The target is glutamine--fructose-6-phosphate aminotransferase [isomerizing] from Pseudomonadota.

Target sequence: MCGIVGIYLKTKRYEKHLGKFLSGMLDGMATRGPDSAGFAIYTKENKNKFKYSICLNQLTDNEFKKKISKFLKKISLKTFSDHVVMETDEKPKKVLEILDSKIKEVSLVGYGKSINIFKQTGNPRDVVRNFKLSSFSGTHAIGHTRMATESAITTQGSHPYSTSEDECLVHNGSLSNHNNIRRSLKKEGQKFNSENDTEVAAGYISNQISKGESLEKTLKNSLKDLDGFYTFIAGTKDGFALLRDEIACKPAVVAETKDYVAVASEFQCMSHLPNVNTAKIFEPKPGIVYHW

Starting binder sequence: MSEEIKESIQELLFVFLEYKEGNSDDWDEIEVGLKRLYDLFEGLDDEDKEELLEDLREIFEVVKERDFKEFEKAVLKFVKDFKKWIRQ

Structure prediction before any mutation:
Amino acid sequence: MCGIVGIYLKTKRYEKHLGKFLSGMLDGMATRGPDSAGFAIYTKENKNKFKYSICLNQLTDNEFKKKISKFLKKISLKTFSDHVVMETDEKPKKVLEILDSKIKEVSLVGYGKSINIFKQTGNPRDVVRNFKLSSFSGTHAIGHTRMATESAITTQGSHPYSTSEDECLVHNGSLSNHNNIRRSLKKEGQKFNSENDTEVAAGYISNQISKGESLEKTLKNSLKDLDGFYTFIAGTKDGFALLRDEIACKPAVVAETKDYVAVASEFQCMSHLPNVNTAKIFEPKPGIVYHW
Amino acid sequence: MSEEIKESIQELLFVFLEYKEGNSDDWDEIEVGLKRLYDLFEGLDDEDKEELLEDLREIFEVVKERDFKEFEKAVLKFVKDFKKWIRQ
Repeated sequence: MCGIVGIYLKTKRYEKHLGKFLSGMLDGMATRGPDSAGFAIYTKENKNKFKYSICLNQLTDNEFKKKISKFLKKISLKTFSDHVVMETDEKPKKVLEILDSKIKEVSLVGYGKSINIFKQTGNPRDVVRNFKLSSFSGTHAIGHTRMATESAITTQGSHPYSTSEDECLVHNGSLSNHNNIRRSLKKEGQKFNSENDTEVAAGYISNQISKGESLEKTLKNSLKDLDGFYTFIAGTKDGFALLRDEIACKPAVVAETKDYVAVASEFQCMSHLPNVNTAKIFEPKPGIVYHW
Repeated sequence: MSEEIKESIQELLFVFLEYKEGNSDDWDEIEVGLKRLYDLFEGLDDEDKEELLEDLREIFEVVKERDFKEFEKAVLKFVKDFKKWIRQ
């Protein structure tokens, strides 16, 4: 069983607690997905630099530093378990080309001016500890937990997926036309690193936004363009949006207070949040985009 | 759309996702749910229901063979046609 979570802070006084709030939500979801966890957390925008969340796979951080230093000067690296967050003022096109073609041992998880993305196999409680999630400050975050199916859970098969600057997607459900969508997006220059249908949905969203659509309108369009059944939480630097398809087969609950909006597959994932007893609690309606 | 049909479809898709995630392999429960859903659609006075009934018959045949990949394909085809039907 998989779980989704999201939290958007309406007040700056809670920003230093964002990581702690998300950690508790992911911990409460661990029974639905005990085999991996992932999350995206949006921190203060870095006006002059981009951050790259990179899974090292089999490399050490020192080995990666040596390799990347051959191509980029003036980089900053911070290590979080088997990931690094690299900062540089270099243009994203150049950095992405280097990571894609010159240092194939690592996997780009996501990049942007405010997004940090981490994902790892293992129990969600261990994953959030390994990445020091409780120490992050920020404005909003989304997360996902997975249960093993028939084969080994891998980092590349985990959510969130990110296909453009400061964008990410988590998803419960199944798409039926993702191979056709993938082929169409590849013709427009989109690159994919997995066979996962969620990566394709993320790419669809990135493609629409790059053409000038809002996140809200993009999710409305996805009801017609993406076949299957699904619940999406999609993030951008400005916030996130929630959509359940017309069938809405998986539960989702929203708790909204004057200080935050929380979304989870089950309410118990939110019971630790401040003043949640005062929240407006509702089930998102099928086919309706909620945006914050 | 009737609440009985909506609930029956949601139950079918819930079982499908639990099987896909490795949490269940109760094919007999799937067959019972499919039969109930078929009967609900068959009882409708709707000219466009036959495509959905055919999709459900295909799912039922695939379930007898216990083939998850064919089950997934058949379920997702039904979902596509069902969404087309409710948008009319």

All structures and binding effects described here were computed with a model rather than measured.

The first variant made Gln10→Ile and Phe14→Tyr in the binder's helix 1. The prediction flagged little change in affinity, and the starting design remained the baseline. Gln10 had hydrogen-bonded to the backbone of target Ile247 and Ala248, which isoleucine's side chain cannot do. Both new residues only grazed target Cys249.

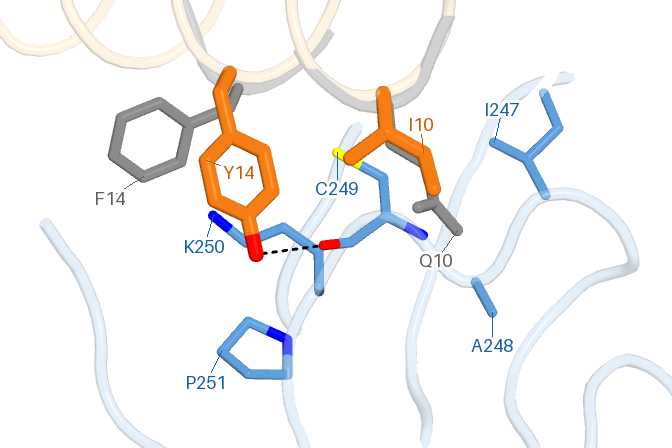
Gln10→Ile and Phe14→Tyr beside target residues Ile247 to Pro251, with old side chains in gray, new ones in orange and the target in blue. In every panel, a dashed line is a polar contact in that particular model; the description keeps to bonds found in a majority of the models.

For Gln10→His with Lys80→Asn, binding was expected to be on par with the baseline's, and neither was kept. His10 preserved the backbone bond to target Ile247 but not to Ala248. In helix 4, Asn80 traded a salt bridge with target Asp227 for hydrogen bonds to Ser176 and the Gly228 backbone, perhaps an even exchange.

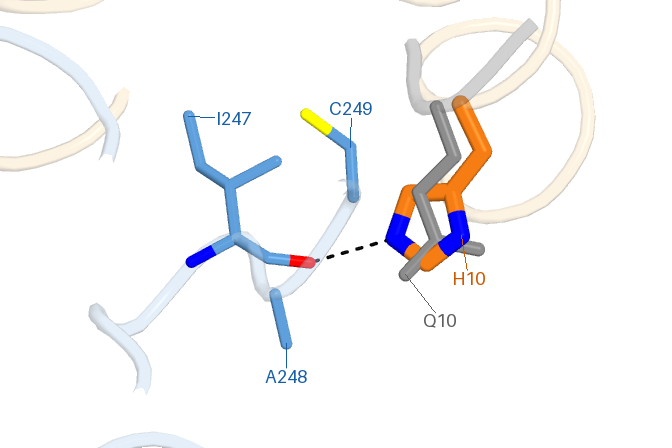
Gln10→His beside target Ile247, Ala248 and Cys249.

With Glu58→Arg and Leu76→His applied, predicted binding was greatly enhanced, and this became the baseline. Position 58, in helix 3, made no steady contact either way. In helix 4, Leu76 had rested on target Ser176 and Phe229; histidine retained those contacts, reached Ser174 and Leu175, and hydrogen-bonded to Ser174. A compact polar ring plausibly suited this partly polar patch, although its effect was not isolated.

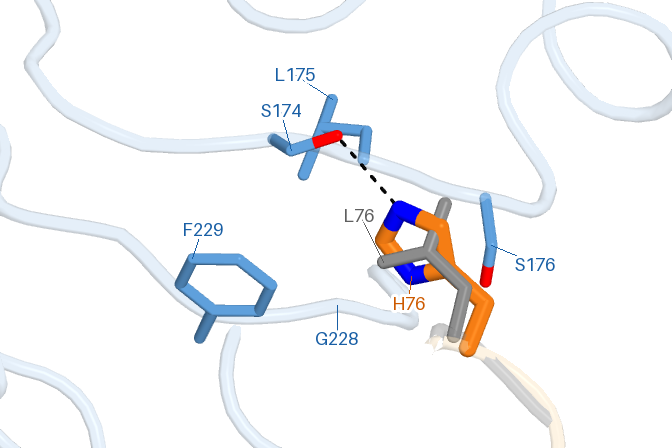
Leu76→His beside target Ser174, Leu175, Ser176 and Phe229.

His76→Tyr and Ile86→Tyr made the binder less sticky in the model and were dropped. Tyr76 still hydrogen-bonded to target Ser174 but no longer packed against it or Leu175, suggesting that the larger ring fitted less well. Tyr86 made fuller contact with target Glu246, while binder Leu17 and Asn23 each lost a contact.

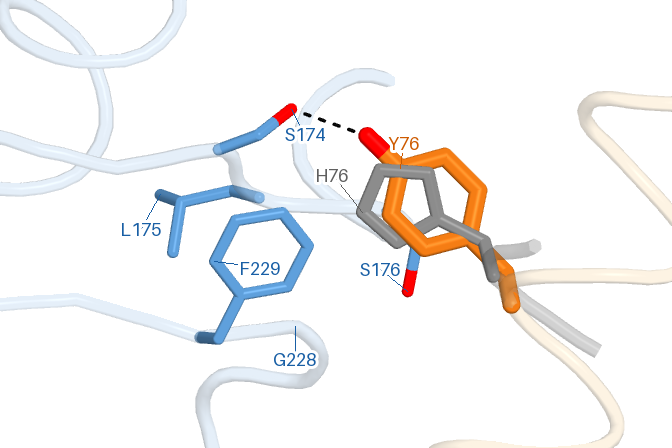
His76→Tyr beside target Ser174, Leu175, Ser176 and Phe229.

Glu21→Ile with Lys83→Arg was predicted to be severely detrimental and was discarded. The model could not place this binder reliably. Glu21 had only brushed the target, whereas Lys83 had formed salt bridges with target Asp245 and Glu246 and bonded to the Gly228 backbone. Arginine's bulkier tip may have disrupted that network, though either substitution could have been responsible.

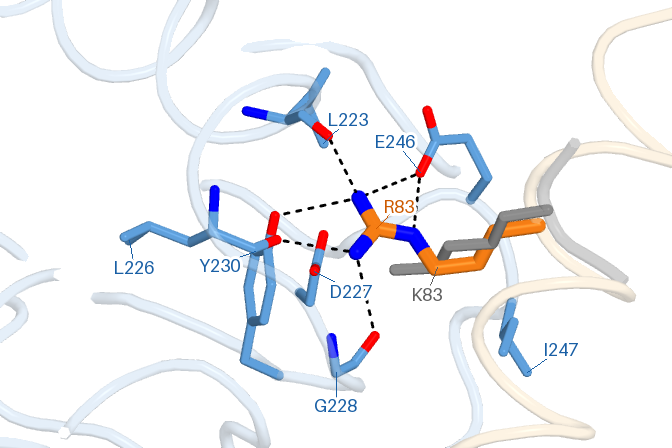
Lys83→Arg among target Asp227, Gly228, Glu246 and Ile247.

Ile9→Thr and Phe82→Tyr were flagged for a predicted affinity gain and entered the baseline. The smaller Thr9 largely withdrew from target Ile247, Tyr82 leaned on it as phenylalanine had, and binder Gln10 gained contact with it. These modest shifts did not clearly explain the improvement.

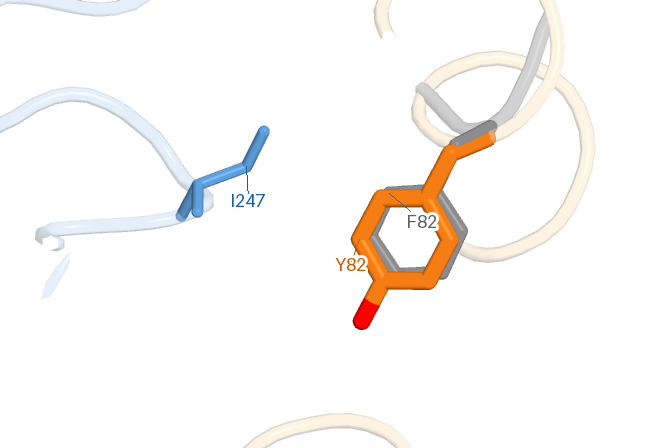
Phe82→Tyr beside target Ile247.

For Lys20→Trp with Glu21→Lys, binding was expected to be weaker, and the baseline stood. Trp20 lay against target Ser174 and Phe229 but lacked lysine's hydrogen bond to Ser174, and binder Leu13 and Phe16 lost contact with Phe229. Reversing the charge at position 21 removed a salt bridge with target Lys250 and a backbone bond to Cys2.

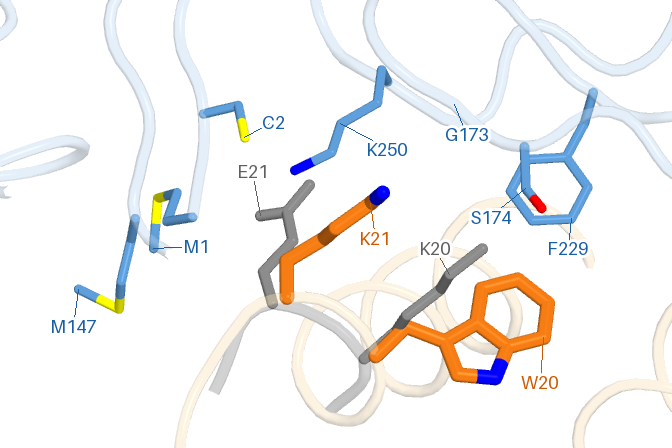
Glu21→Lys and Lys20→Trp near target Cys2, Ser174, Phe229 and Lys250.

With Gly22→Trp and Val79→Trp, modelled binding was sharply reduced, and both were rejected. No dependable bound arrangement emerged. Val79 had nestled against target Gly228, Phe229 and Ile247, where tryptophan probably lacked room. Replacing Gly22, near target Thr149, may also have strained the binder's loop.

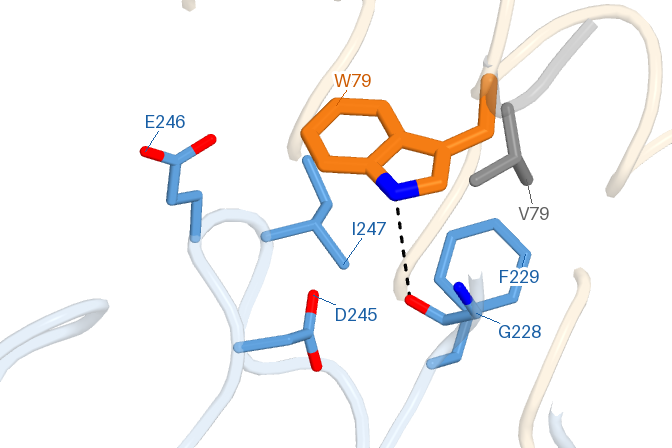
Val79→Trp among target Gly228, Phe229 and Ile247.

Leu13→Ile and Phe14→Leu left the binder far less sticky in the model and were not retained. Ile13 still reached target Phe229 and Cys249 but lost Ile247, possibly because isoleucine branches closer to the backbone. Phe14 had by now settled against target Met1, Lys250 and Pro251; leucine reached only Lys250.

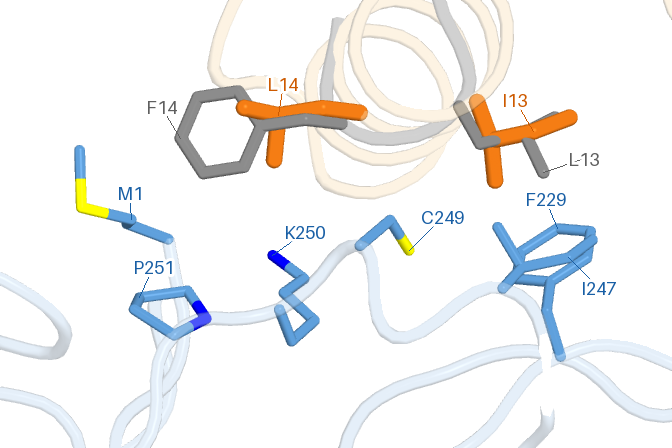
Leu13→Ile and Phe14→Leu near target Met1, Phe229, Ile247, Lys250 and Pro251.

Lys20→Arg with Val79→Ile was predicted to be strongly detrimental, leaving the baseline unchanged. Arg20 kept the bond to target Ser174 and added one to the Gly173 backbone. However, Ile79 lost contact with target Gly228, and binder Glu21 and Arg87 lost polar links to target Lys250 and Leu223. Even slight extra bulk may have shifted the binder.

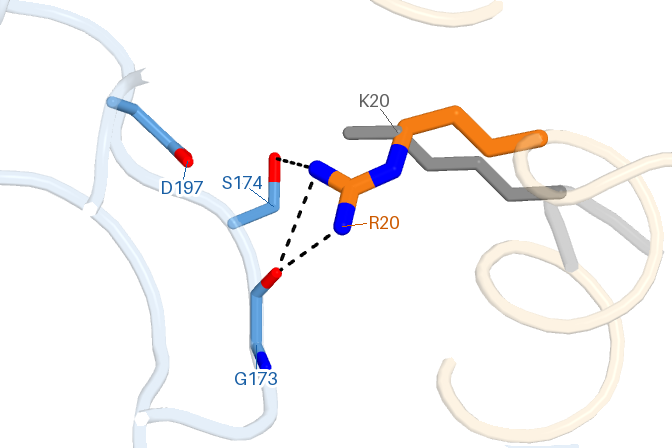
Lys20→Arg near target Gly173, Ser174 and Asp197.

Glu21→Asp and Glu50→Tyr were flagged as making little difference to predicted affinity and were not adopted. The shorter Asp21 still touched target Cys2 but gave up the bond to its backbone and the salt bridge with Lys250, apparently at little cost. Position 50, in helix 3, remained out of steady contact.

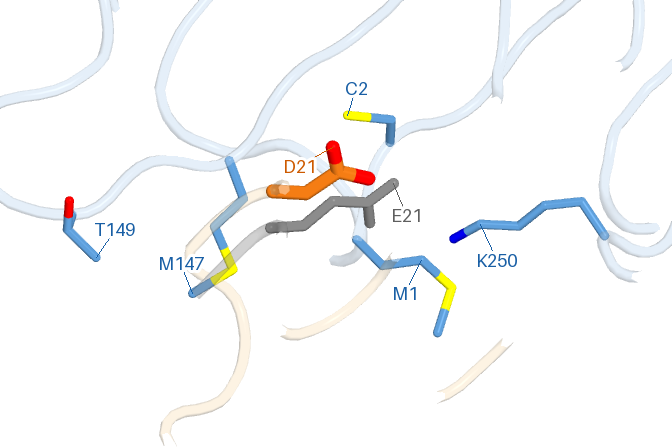
Glu21→Asp near target Met1, Cys2, Thr149 and Lys250.

For Gln10→Arg with Phe14→Asn, binding was expected to be stronger, and the pair joined the baseline. Arg10 hydrogen-bonded to the backbone of both target Ile247 and Ala248, where glutamine had most recently bonded only to Ile247. Asn14 replaced aromatic packing with hydrogen bonds to target Lys250 and the Cys249 backbone. This loop's exposed backbone seemed to suit polar partners. Meanwhile, binder Glu21 switched its salt bridge to target Arg146, and binder Glu18 and Asn23 gained backbone bonds to target Met1 and Met147.

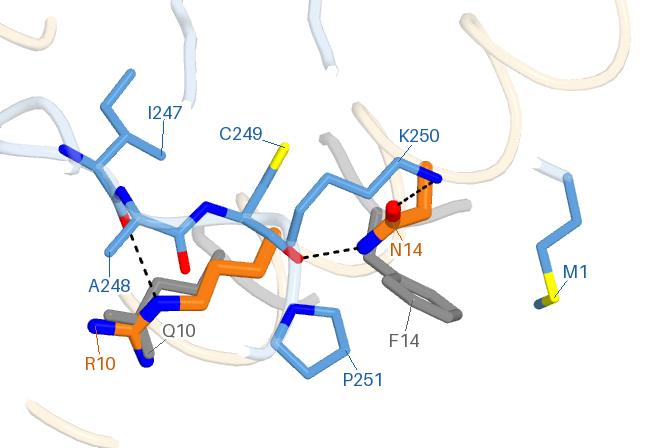
Gln10→Arg and Phe14→Asn beside target residues Ile247 to Pro251.

With Thr9→Val and His76→Tyr, predicted binding was reduced, so neither carried forward. Val9 merely skimmed target Ile247. Tyr76 again kept the hydrogen bond to target Ser174 without packing against it, and this time lost Phe229 too, supporting the inference that histidine fitted better.

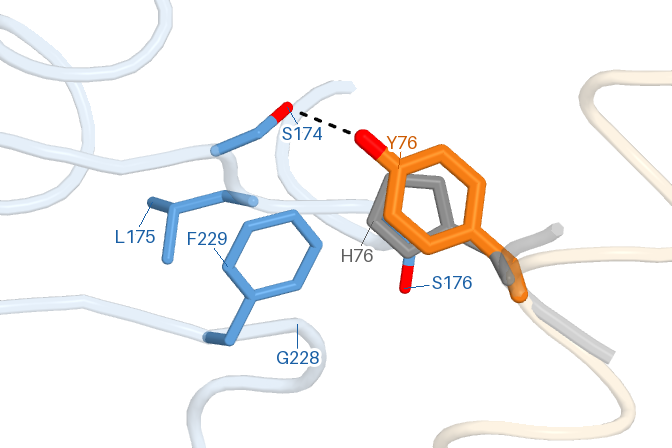
His76→Tyr near target Ser174, Ser176 and Phe229.

Phe16→Ile and Lys20→Tyr made the binder less sticky in the model and were set aside. Ile16 no longer reached target Phe229, removing a contact between aromatic rings. Tyr20 touched target Ser174 without hydrogen-bonding to it, and binder His76 lost its own bond there, leaving that serine without either partner.

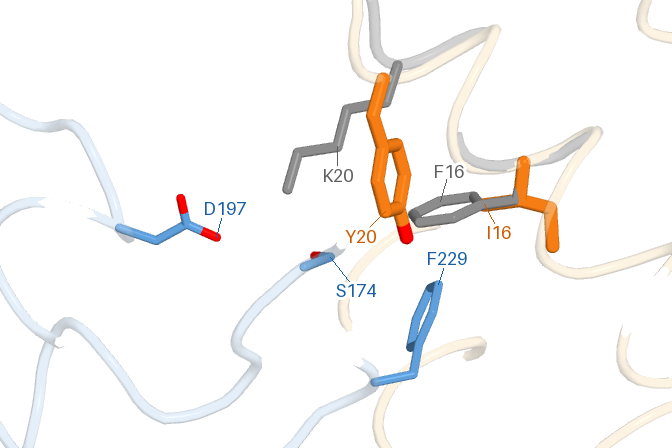
Lys20→Tyr and Phe16→Ile near target Ser174, Asp197 and Phe229.

Glu18→Ile with Glu72→Lys was predicted to be detrimental, and the baseline held. Glu18 had hydrogen-bonded to the backbone of target Met1; the nonpolar Ile18 only brushed Thr149. Position 72, in helix 4, stayed marginal near target Ser174. Binder Lys20 and Asn23 also lost their hydrogen bonds, suggesting a wider loosening.

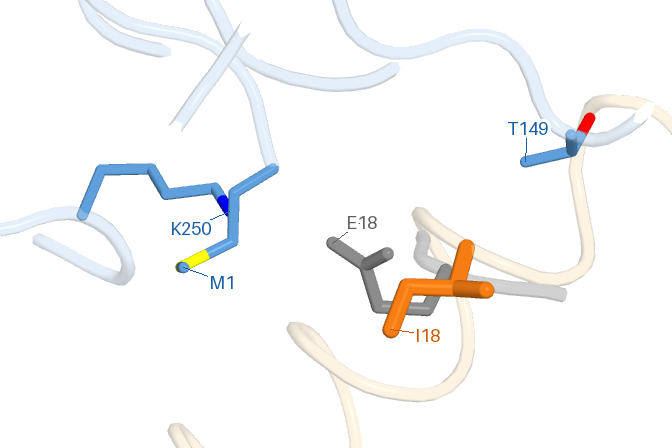
Glu18→Ile near target Met1, Thr149 and Lys250.

Arg10→Gln and Leu17→Val were flagged for a large predicted affinity loss and were discarded. Gln10 maintained both backbone bonds to target Ile247 and Ala248, casting suspicion on the shorter Val17. It kept contact with target Phe229 but exchanged Gly173 for Lys250, while binder Asn14 lost its bond to Lys250.

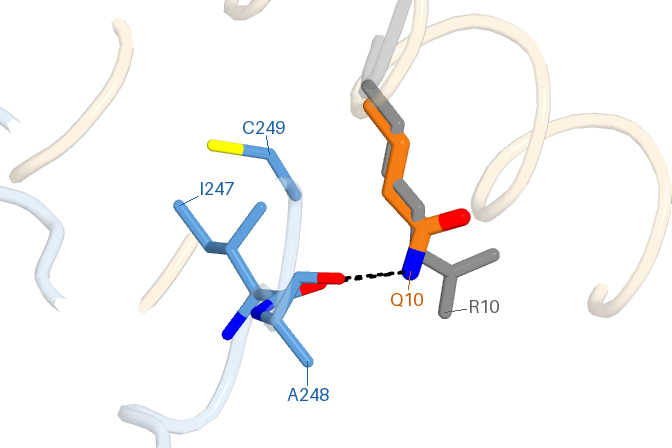
Arg10→Gln beside target Ile247, Ala248 and Cys249.

For Lys6→Leu with Glu21→Asp, binding was expected to be stronger, and both entered the baseline. Lys6 had made no steady contact, whereas leucine laid a hydrophobic side chain against target Ile247. Asp21 preserved the salt bridge with target Arg146, touched Ala148 and formed a backbone-to-backbone hydrogen bond with Thr149. Since Glu21→Asp had appeared in a neutral variant earlier, the gain could have come from Leu6, aspartate's changed surroundings, or both.

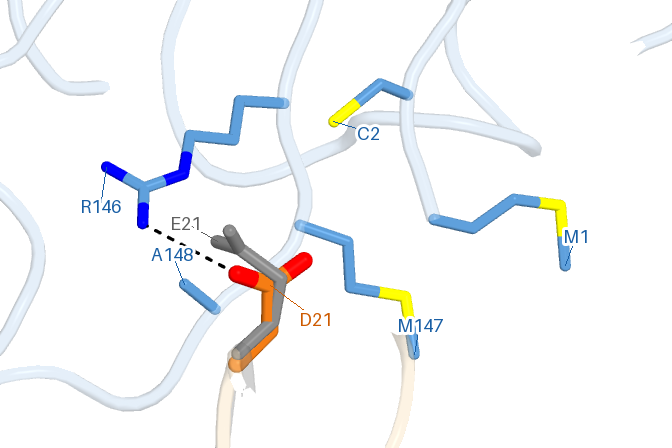
Glu21→Asp near target Cys2, Arg146, Met147 and Ala148.

This was the best design overall, with a confidently modelled interface and far better predicted binding than the start. It carried Lys6→Leu, Ile9→Thr, Gln10→Arg, Phe14→Asn, Glu21→Asp, Glu58→Arg, Leu76→His and Phe82→Tyr.

Final binder sequence: MSEEILESTRELLNVFLEYKDGNSDDWDEIEVGLKRLYDLFEGLDDEDKEELLEDLRRIFEVVKERDFKEFEKAVHKFVKDYKKWIRQ

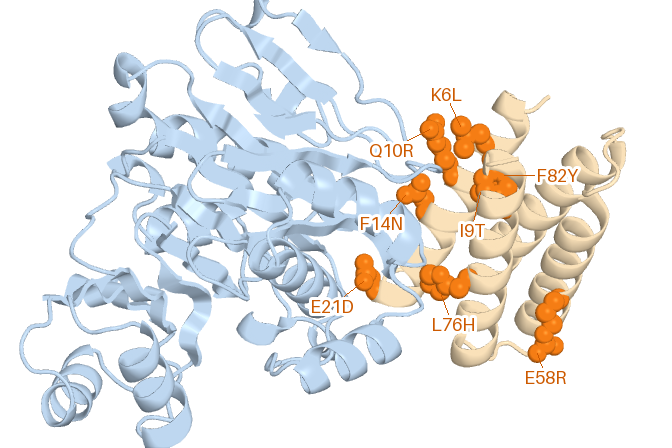
The final complex, with the target in pale blue, the binder in pale orange and side chains that differ from the start as orange spheres.

Because substitutions came in pairs, preferences at single positions remain inferences. The predictions favored a closely fitted hydrophobic center on helices 1 and 4: binder Leu13, Phe16, Leu17 and Val79 against target Phe229, and binder Leu6, Leu13 and Tyr82 against target Ile247.

Around that center, they favored polar side chains. Binder Arg10 and Asn14 bonded to the target loop from Ile247 to Lys250, although position 10 appeared tolerant of other residues. Binder Lys20 and His76 shared target Ser174. Acidic residues suited binder positions 18 and 21, facing target Met1 and Arg146, while binder Lys80, Lys83 and Arg87 complemented the target's acidic Asp227, Asp245 and Glu246.

The predictions disfavored variants that enlarged binder Val79, put side chains branched near the backbone at 13, 16 or 17, removed the acid at 18 or 21, or replaced Lys20, His76 or Lys83 with something bulkier.